The target is a tetratricopeptide repeat protein from Pseudomonas.

Target sequence: MTTKLKIARNHLEHGRLSSALKILKPLSEAGNAEAMFLHSTFSIAKTENDEEFDSRRLTLLKKSADLGFPEAIYELAVCYDTGDLVDQDQEHAAKLFEKACIGGFPHAEFMHGLNLYYGYHGITRDENAGLKLIRRAQEAGVPEAHEFLEKIS

Starting minibinder: MRDDDDDDDDGLRLRLSRAKILSLLAIFRYLVQQVRRNRGRYGRRRRKKILEIAEELYEEIKRALRR

Predicted complex (target, then binder):
């Protein structure tokens, strides 16, 4: 399971999409949330048109997020924040960023930290809680968190 | 030298602009990394969204530079 996912990720990084799919498809069909997420990130040329890929991608992202995979929750939040695949809804995106933050995804710690710091998108402002999360994102290597903290000092 | 009566609206506006730039940059970097990890026909829609975010980021930076 974990070893197969590492191999699949390596295939994706090297553009070996068919090899990645051979691993990911059965895992995704068996309900593996990470495999659903990874399969949502690519389409093999000539197997889908754009509309088919968009539909499958959104379906897999929602299923992976419902199962609690934090990166899927974060990517779904980005979809709502930017209006990608769904109508833009930044308040809903903010709730998903919070959920992904609770799940430990460092990019979401930065985004939710910003929302807390400024009180964006229906999040009640709490500067201290926001700074705490942004520092955690910085420690986890999020470059934008480092930039934010340097500018406010 | 610094004016202690700084207009809070101007300070808040500058902080909001910087925060928006950092938010867009974080999303932009994440999406670009995902496209680079997938060399197939991944994300014509994602590539279009990346370009839209890049344009929005460019405009926010221009706005911040004009003060």
């Amino acid at each position: 399971m974990t070893t197969k996912l590492k191999i699949a990720r390596n295939h994706l990084e090297h553009g070996r999409l068919s090899s990645a799919l051979k691993i990911l498809k059965p895992l995704s069909e068996a309900g593996n949330a990470e495999a659903m997420f990874l399969h949502s990130t690519f389409s093999i040329a000539k197997t889908e048109n754009d509309e088919e890929f968009d539909s499958r991608r959104l379906t897999l992202l929602k299923k992976s997020a419902d199962l609690g995979f934090p990166e899927a929750i974060y990517e779904l939040a980005v979809c709502y924040d930017t209006g990608d695949l769904v109508d833009q809804d930044q308040e809903h995106a903010a709730k998903l960023f919070e959920k992904a933050c609770i799940g430990g995804f460092p990019h979401a710690e930065f985004m939710h930290g910003l929302n807390l710091y400024y009180g964006y998108h229906g999040i009640t402002r709490d500067e201290n809680a926001g700074l705490k999360l942004i520092r955690r994102a910085q420690e986890a290597g999020v470059p934008e968190a480092h930039e934010f903290l340097e500018k406010i000092s | 030298m610094r004016d202690d009566d700084d207009d809070d609206d101007d300070g808040l506006r500058l902080r909001l602009s910087r925060a928006k730039i950092l938010s867009l940059l974080a999303i932009f970097r994440y999406l670009v990394q995902q496209v680079r990890r997938n060399r197939g026909r991944y994300g014509r829609r994602r590539r279009k969204k990346i370009l839209e975010i890049a344009e929005e980021l460019y405009e926010e930076i221009k706005r911040a530079l004009r003060r």

Every structure and binding outcome here is computed, and none has been measured.

Trial 1 changes the binder's A to F at position 19, N to R at 38 and G to T at 43. A19, in the first helix, rests against the target's Y118, while N38 and the loop residue G43 hardly reach the target. On a first pass, the mutations are predicted to help binding greatly, and this becomes the current lead. F19 nestles among the target's L114, N115, Y118, Y120 and H121, R38 forms a salt bridge to E75, and T43 hydrogen bonds to D54. Filling an aromatic pocket plausibly helps, but any of the three could contribute.

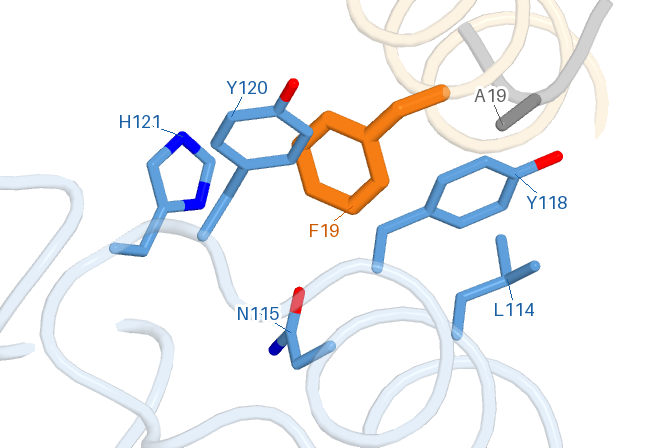
A to F at position 19 beside target L114, N115, Y118, Y120 and H121, with the old side chain gray, the new one orange and target residues blue. The close-ups each come from a single predicted structure, whose polar contacts are dashed; the text goes by what most predictions agree on, which may be fewer bonds.

Trial 2 tries F to Y at position 19, S to E at 23 and R to I at 41. F19 occupies that pocket, S23 grazes the target's M111 and L114, and R41, in the loop, pairs with target D50 and the E48 backbone. Against the current lead, this is predicted to be a poorer binder. Y19 adds hydrogen bonds to the target's N115 and H121, but E23 sits near its D81 and I41 loses the polar links. Charge repulsion or the lost salt bridge may be responsible.

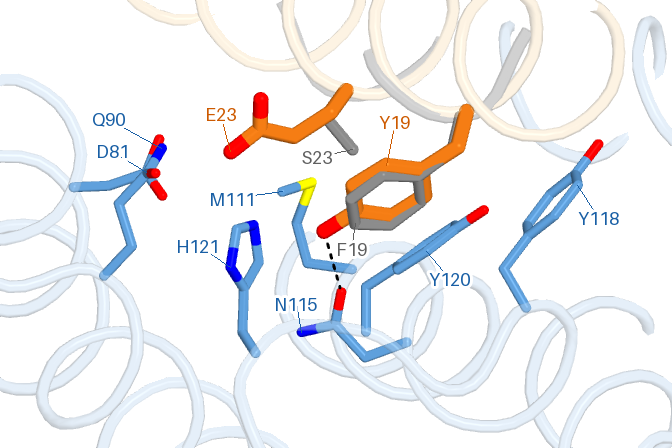
F to Y at position 19 and S to E at 23, with target D81, M111, N115 and H121.

Trial 3 makes R to Y at position 15, R to Q at 38 and R to A at 41. These arginines engage the target's Y118, E75 and D50, respectively. The modelled variant looks like a worse binder than the current lead. Y15 lies against target Y118 and Y120, Q38 hydrogen bonds to T41, and A41 makes little contact. Giving up salt bridges to this acidic surface is a likely cost.

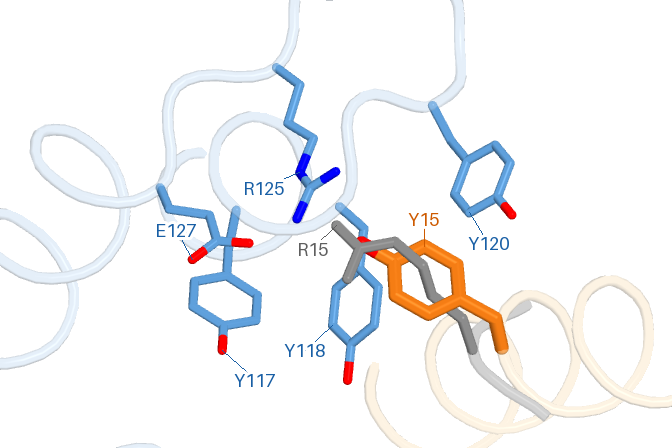
R to Y at position 15, near target Y118, Y120 and R125.

Trial 4 takes R to F at position 38 and R to K at 41, again replacing the partners of target E75 and D50. The pair seems binding-neutral in the prediction, so the current lead stays. K41 preserves the links to target D50 and E48, while F38 settles against L12, L38 and T41. Hydrophobic contact may make up for the salt bridge lost at 38.

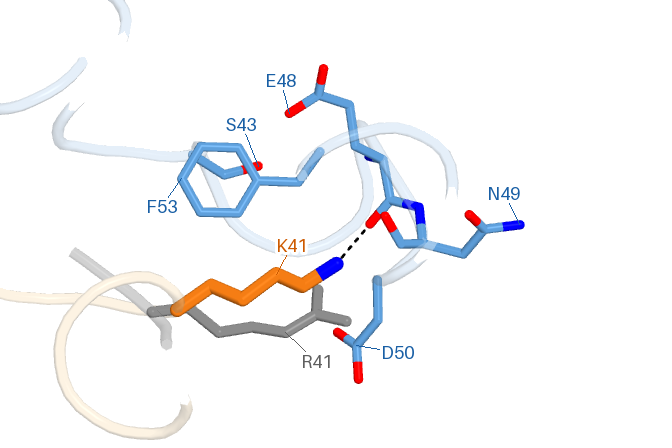
R to K at position 41, with target S43, E48 and D50.

Trial 5 changes L to M at position 22 and Y to V at 30. L22 contacts the target's L114, Y118 and F148. Y30 lies against its Y74, F105 and H107 and hydrogen bonds to E71 and E75. The mutations are predicted to leave the binder much poorer than the current lead. M22 still finds hydrophobic partners, but V30 retains only target Y74 and H107, so I suspect the missing ring.

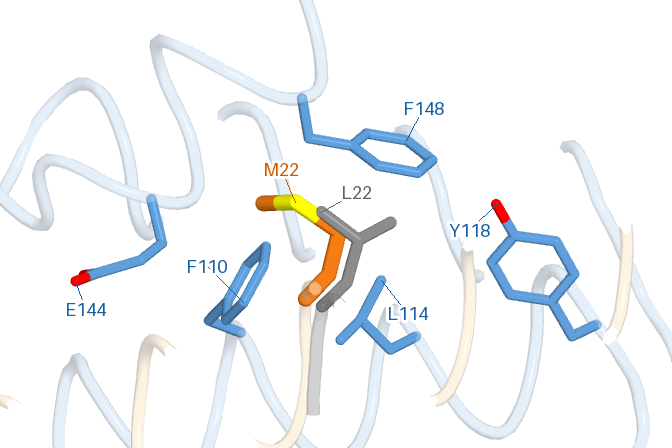
L to M at position 22, among target F110, L114, Y118 and F148.

Trial 6 combines L to M at position 25, Y to P at 30 and R to Y at 39. Y30 is well embedded, whereas L25 only skims target E144 and E147, and R39 the region around L12. This variant looks like a far worse binder in the model. Y39 gains contact with target L12 and E13 and M25 remains peripheral, but P30 scarcely reaches H107. Proline removes the ring and probably strains the helix too.

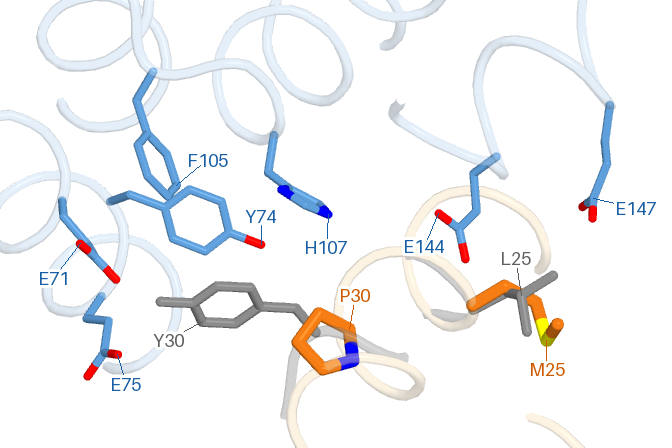
Y to P at position 30 and L to M at 25, with target Y74, E75, H107 and E144.

Trial 7 makes R to Q at position 29, R to L at 37 and R to L at 41. R29 and R41 form salt bridges with target E144 and D50, and R37 is marginal. The set is predicted to hurt binding. Q29 still touches target E144, L37 stays marginal, and L41 leans on T41 and F42. Those neutral contacts apparently fail to replace the charge pairs.

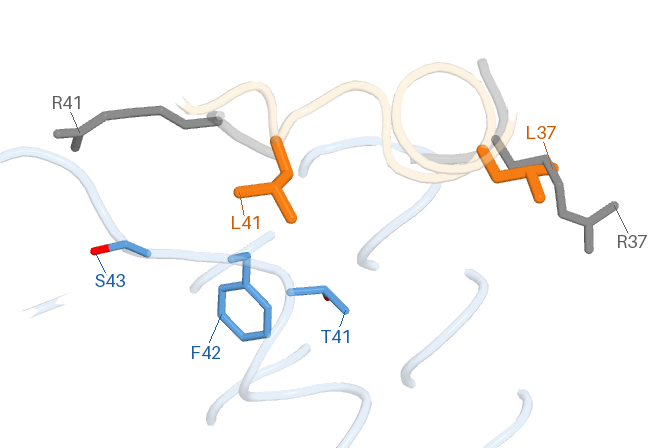
R to L at positions 41 and 37, with the old binder laid onto the new pose, near target T41, F42 and S43.

Trial 8 tries L to R at position 12, F to T at 19 and I to L at 27. L12 brushes target Y120, F19 fills its pocket, and I27 meets V78, D81 and M111. Against the current lead, the result is expected to bind far less well. R12 finds no stable partner, T19 keeps only target L114 and Y118, and L27 only M111. Thinner packing at both hydrophobic sites is the likely explanation.

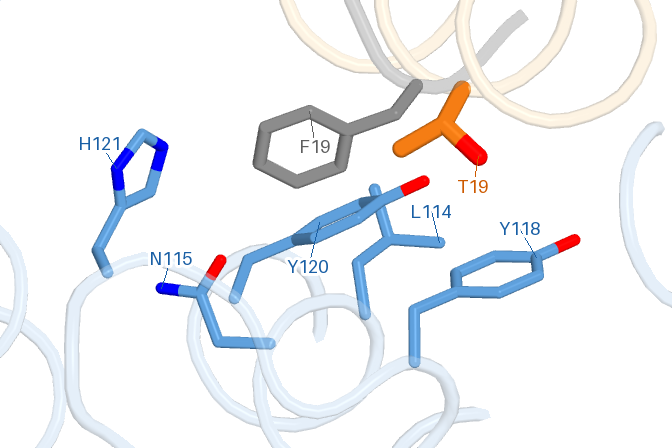
F to T at position 19, with target L114, N115, Y118, Y120 and H121.

Trial 9 changes Q to R at position 34 and R to K at 41. Q34 sits at the edge of target E71 and E75, and R41 holds D50 and the E48 backbone. The computed variant looks like a worse binder. Yet K41 keeps both links and R34 gains a salt bridge to target E75, so the contacts do not readily explain it.

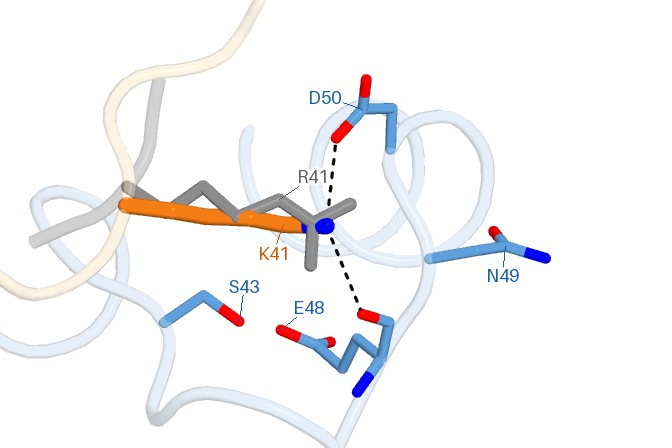
R to K at position 41, beside target E48, N49 and D50.

Trial 10 makes R to K at position 39 and K to L at 49. R39 is peripheral, and K49, in the second helix, touches target D84 and hydrogen bonds to the T82 backbone. Predicted binding is about the same, and neither mutation is kept. K39 remains peripheral and L49 touches only target D84, suggesting that the hydrogen bond is dispensable.

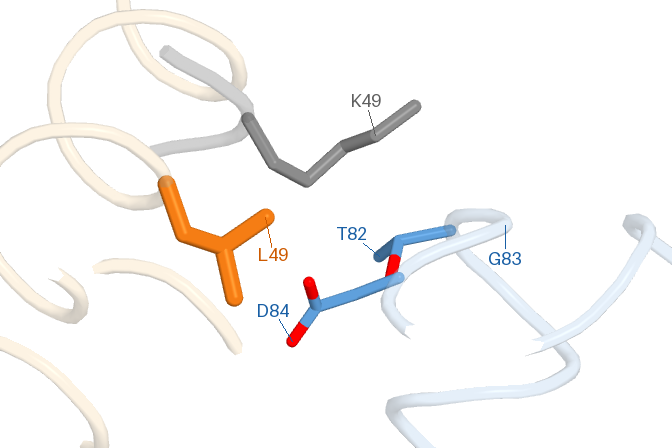
K to L at position 49, with target T82, G83 and D84.

Trial 11 takes L to F at position 22 and Q to R at 33. L22 lies against target L114, Y118 and F148, while Q33 has no consistent partner. The mutations are predicted to make a better binder, which becomes the current lead. F22 spans the target's F110, L114, E147, F148 and K151, and R33 hydrogen bonds to H107. The larger ring probably covers this patch more fully, though R33 may share the credit.

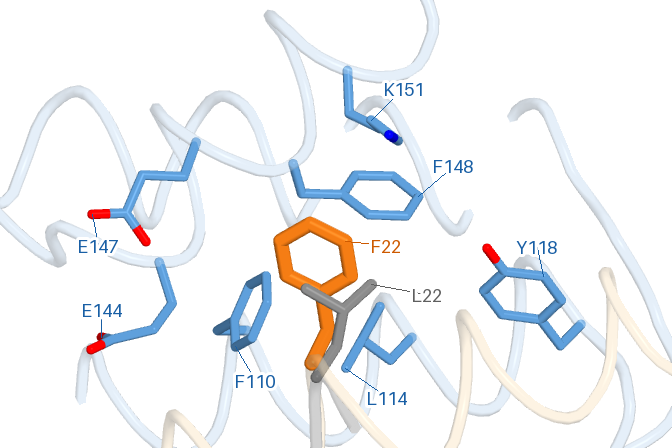
L to F at position 22, among target F110, L114, E147, F148 and K151.

Trial 12 changes L to F at position 16 and R to H at 38. L16 touches target Y120, and R38 contacts T41 and pairs with E75, close to the positive R57. In the model, this looks neither better nor worse than the current lead, which stands. F16 and H38 keep target Y120 and T41, respectively. Losing the salt bridge may be offset by relieving repulsion from R57.

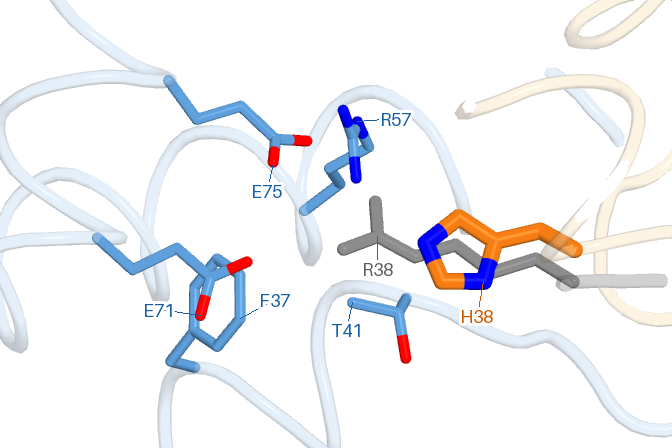
R to H at position 38, with target T41, R57 and E75.

Trial 13 makes R to K at position 41 and R to M at 46. R41 now contacts target S43, N49 and F53 as well as E48 and D50, and R46 forms salt bridges with D54 and D84. The pair is predicted to hurt binding. K41 holds only target D50, and M46 hardly reaches D84. Methionine cannot pair with those aspartates, a plausible cost alongside the reduced loop contact.

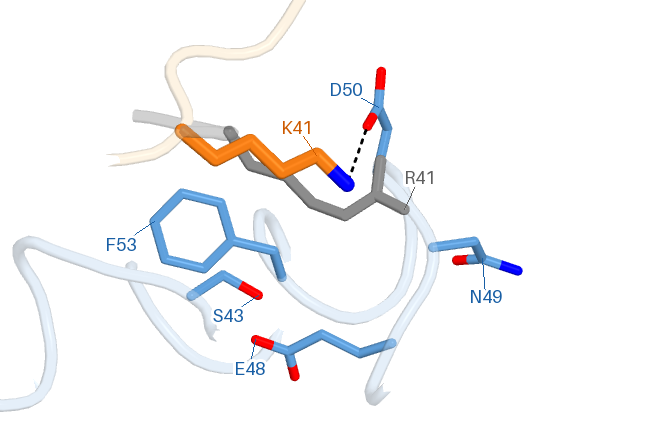
R to K at position 41, near target S43, E48, N49, D50 and F53.

Trial 14 tries Y to I at position 30 and Y to Q at 42. Y30 occupies its site by target Y74 and H107, and Y42, in the loop, lies against T41, F53 and R57. Against the current lead, this is predicted to be a much poorer binder. I30 keeps only target Y74, and Q42 makes glancing contact. Both sites may need a broad ring, although their effects cannot be separated.

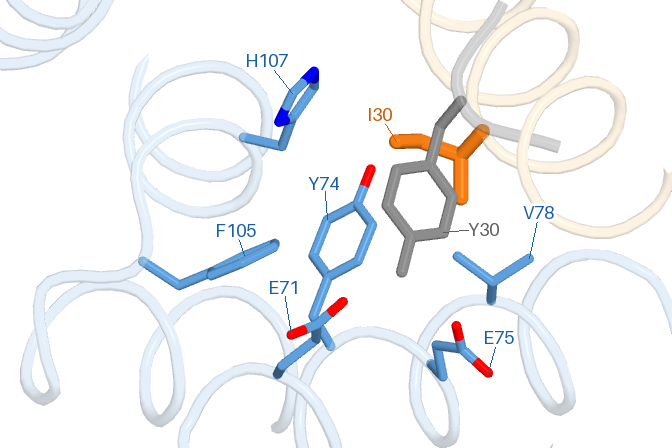
Y to I at position 30, with target E71, Y74, E75 and H107.

Trial 15 changes L to K at position 16 and Y to F at 30. L16 rests on target Y120, and Y30 supplies both ring contacts and hydrogen bonds to E71 and E75. The modelled variant looks like a better binder and takes over as the current lead. K16 only grazes target Y120, while F30 sits against Y74 and V78, and the binder's I27 gains V78 and F97. Since valine, proline and isoleucine at 30 all accompany large predicted losses, the ring probably matters more than the hydroxyl. K16's share is unknown.

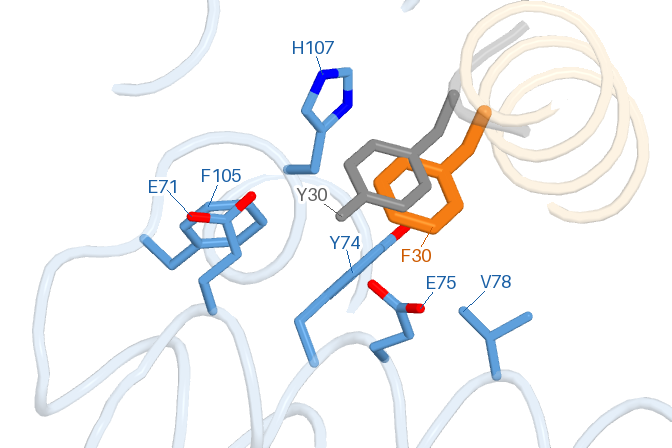
Y to F at position 30, with target E71, Y74, E75 and V78.

Trial 16 makes A to E at position 26 and R to L at 41. A26 tucks against target F110 and E144, and R41 now engages L12, F42 and the S43 backbone. The mutations are predicted to hurt binding badly. The pose shifts, with E26 against target F148 and L41 against L12 and T41. A larger, negative side chain probably cannot sit so close to E144, though L41 may also contribute.

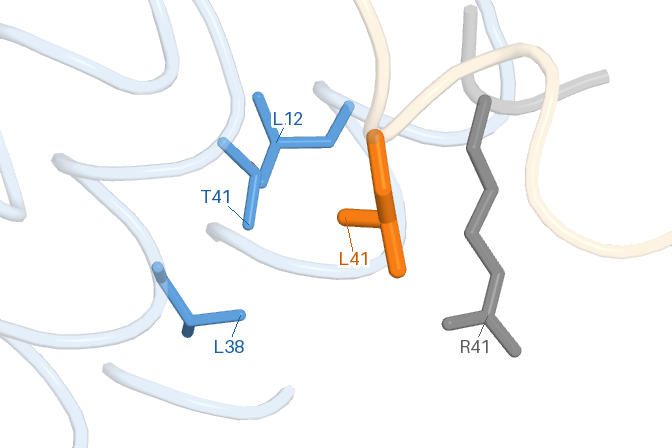
R to L at position 41, with the old binder laid onto the new pose, beside target L12, L38 and T41.

Trial 17 takes R to L at position 18 and L to Q at 31. R18 skirts target Y118, K151 and I152, and L31 skirts V78. The predicted result is a poorer binder than the current lead. Both replacements remain marginal, so their own contacts explain little. The binder's F22 loses target F110 and E147 and I27 loses F97, hinting at an indirect effect.

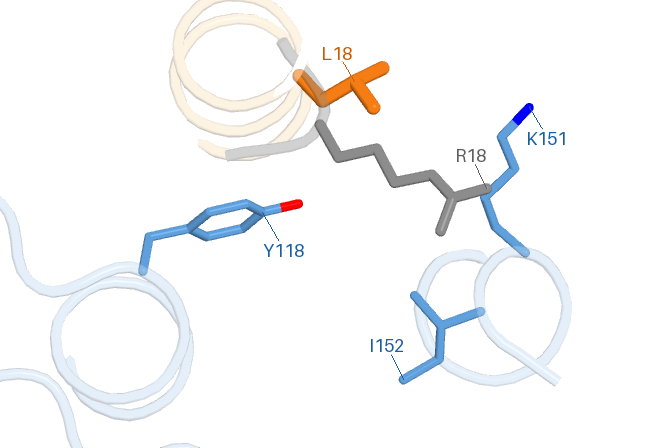
R to L at position 18, near target Y118, K151 and I152.

Trial 18 changes R to L at position 29 and R to K at 45. R29 pairs with target E144 and E147, and R45 touches D50. The variant is predicted to bind about as well as the current lead and is not adopted. L29 keeps contact with target E144 without the salt bridges, while K45 gains one to E51, which may compensate.

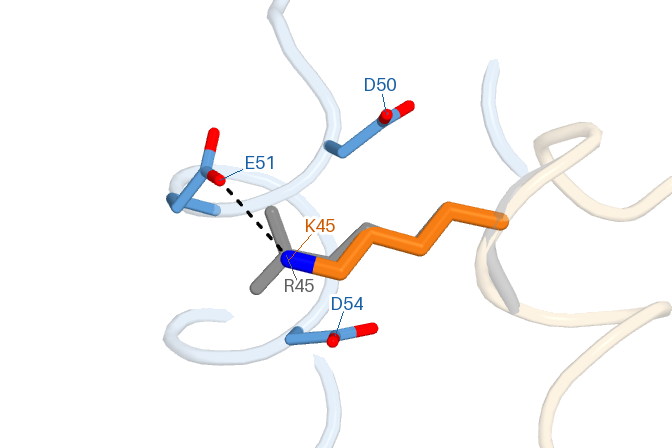
R to K at position 45, with target D50, E51 and D54.

The best design overall comes from trial 15 and carries F19, R38 and T43 from trial 1, F22 and R33 from trial 11, and K16 and F30. It is predicted to bind far better than the start, with a confidently modelled interface.

Final sequence: MRDDDDDDDDGLRLRKSRFKIFSLLAIFRFLVRQVRRRRGRYTRRRRKKILEIAEELYEEIKRALRR

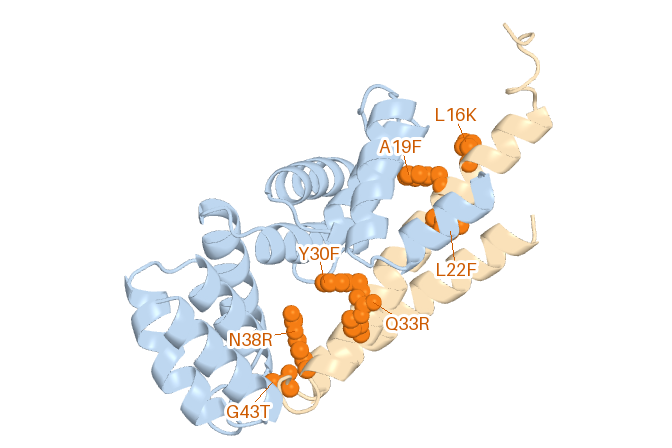
The final complex, with the target pale blue, the binder pale orange and side chains that differ from the start as orange spheres.

The predictions favor aromatic side chains along the binder's first helix: F19 against the target's L114, Y118 and Y120, F22 against F110 and F148, and F30 against Y74 and V78. Between them, they favor a small residue at 26 and isoleucine at 27, facing target V78, F97 and M111. In the loop and second helix, they favor arginine at 41, a ring at 42 against target F53, and a positive charge at 46 for D54 and D84. Positions 16, 38 and 49 appear more tolerant, and the salt bridges from 29 may be replaceable.

The changes to avoid, on these predictions, are losing the ring at 19 or 30, placing acids at 23 or 26 near the target's D81 and E144, and putting an uncharged aliphatic residue at 41. Because the mutations always come in groups, these preferences remain inferences, best supported at position 30.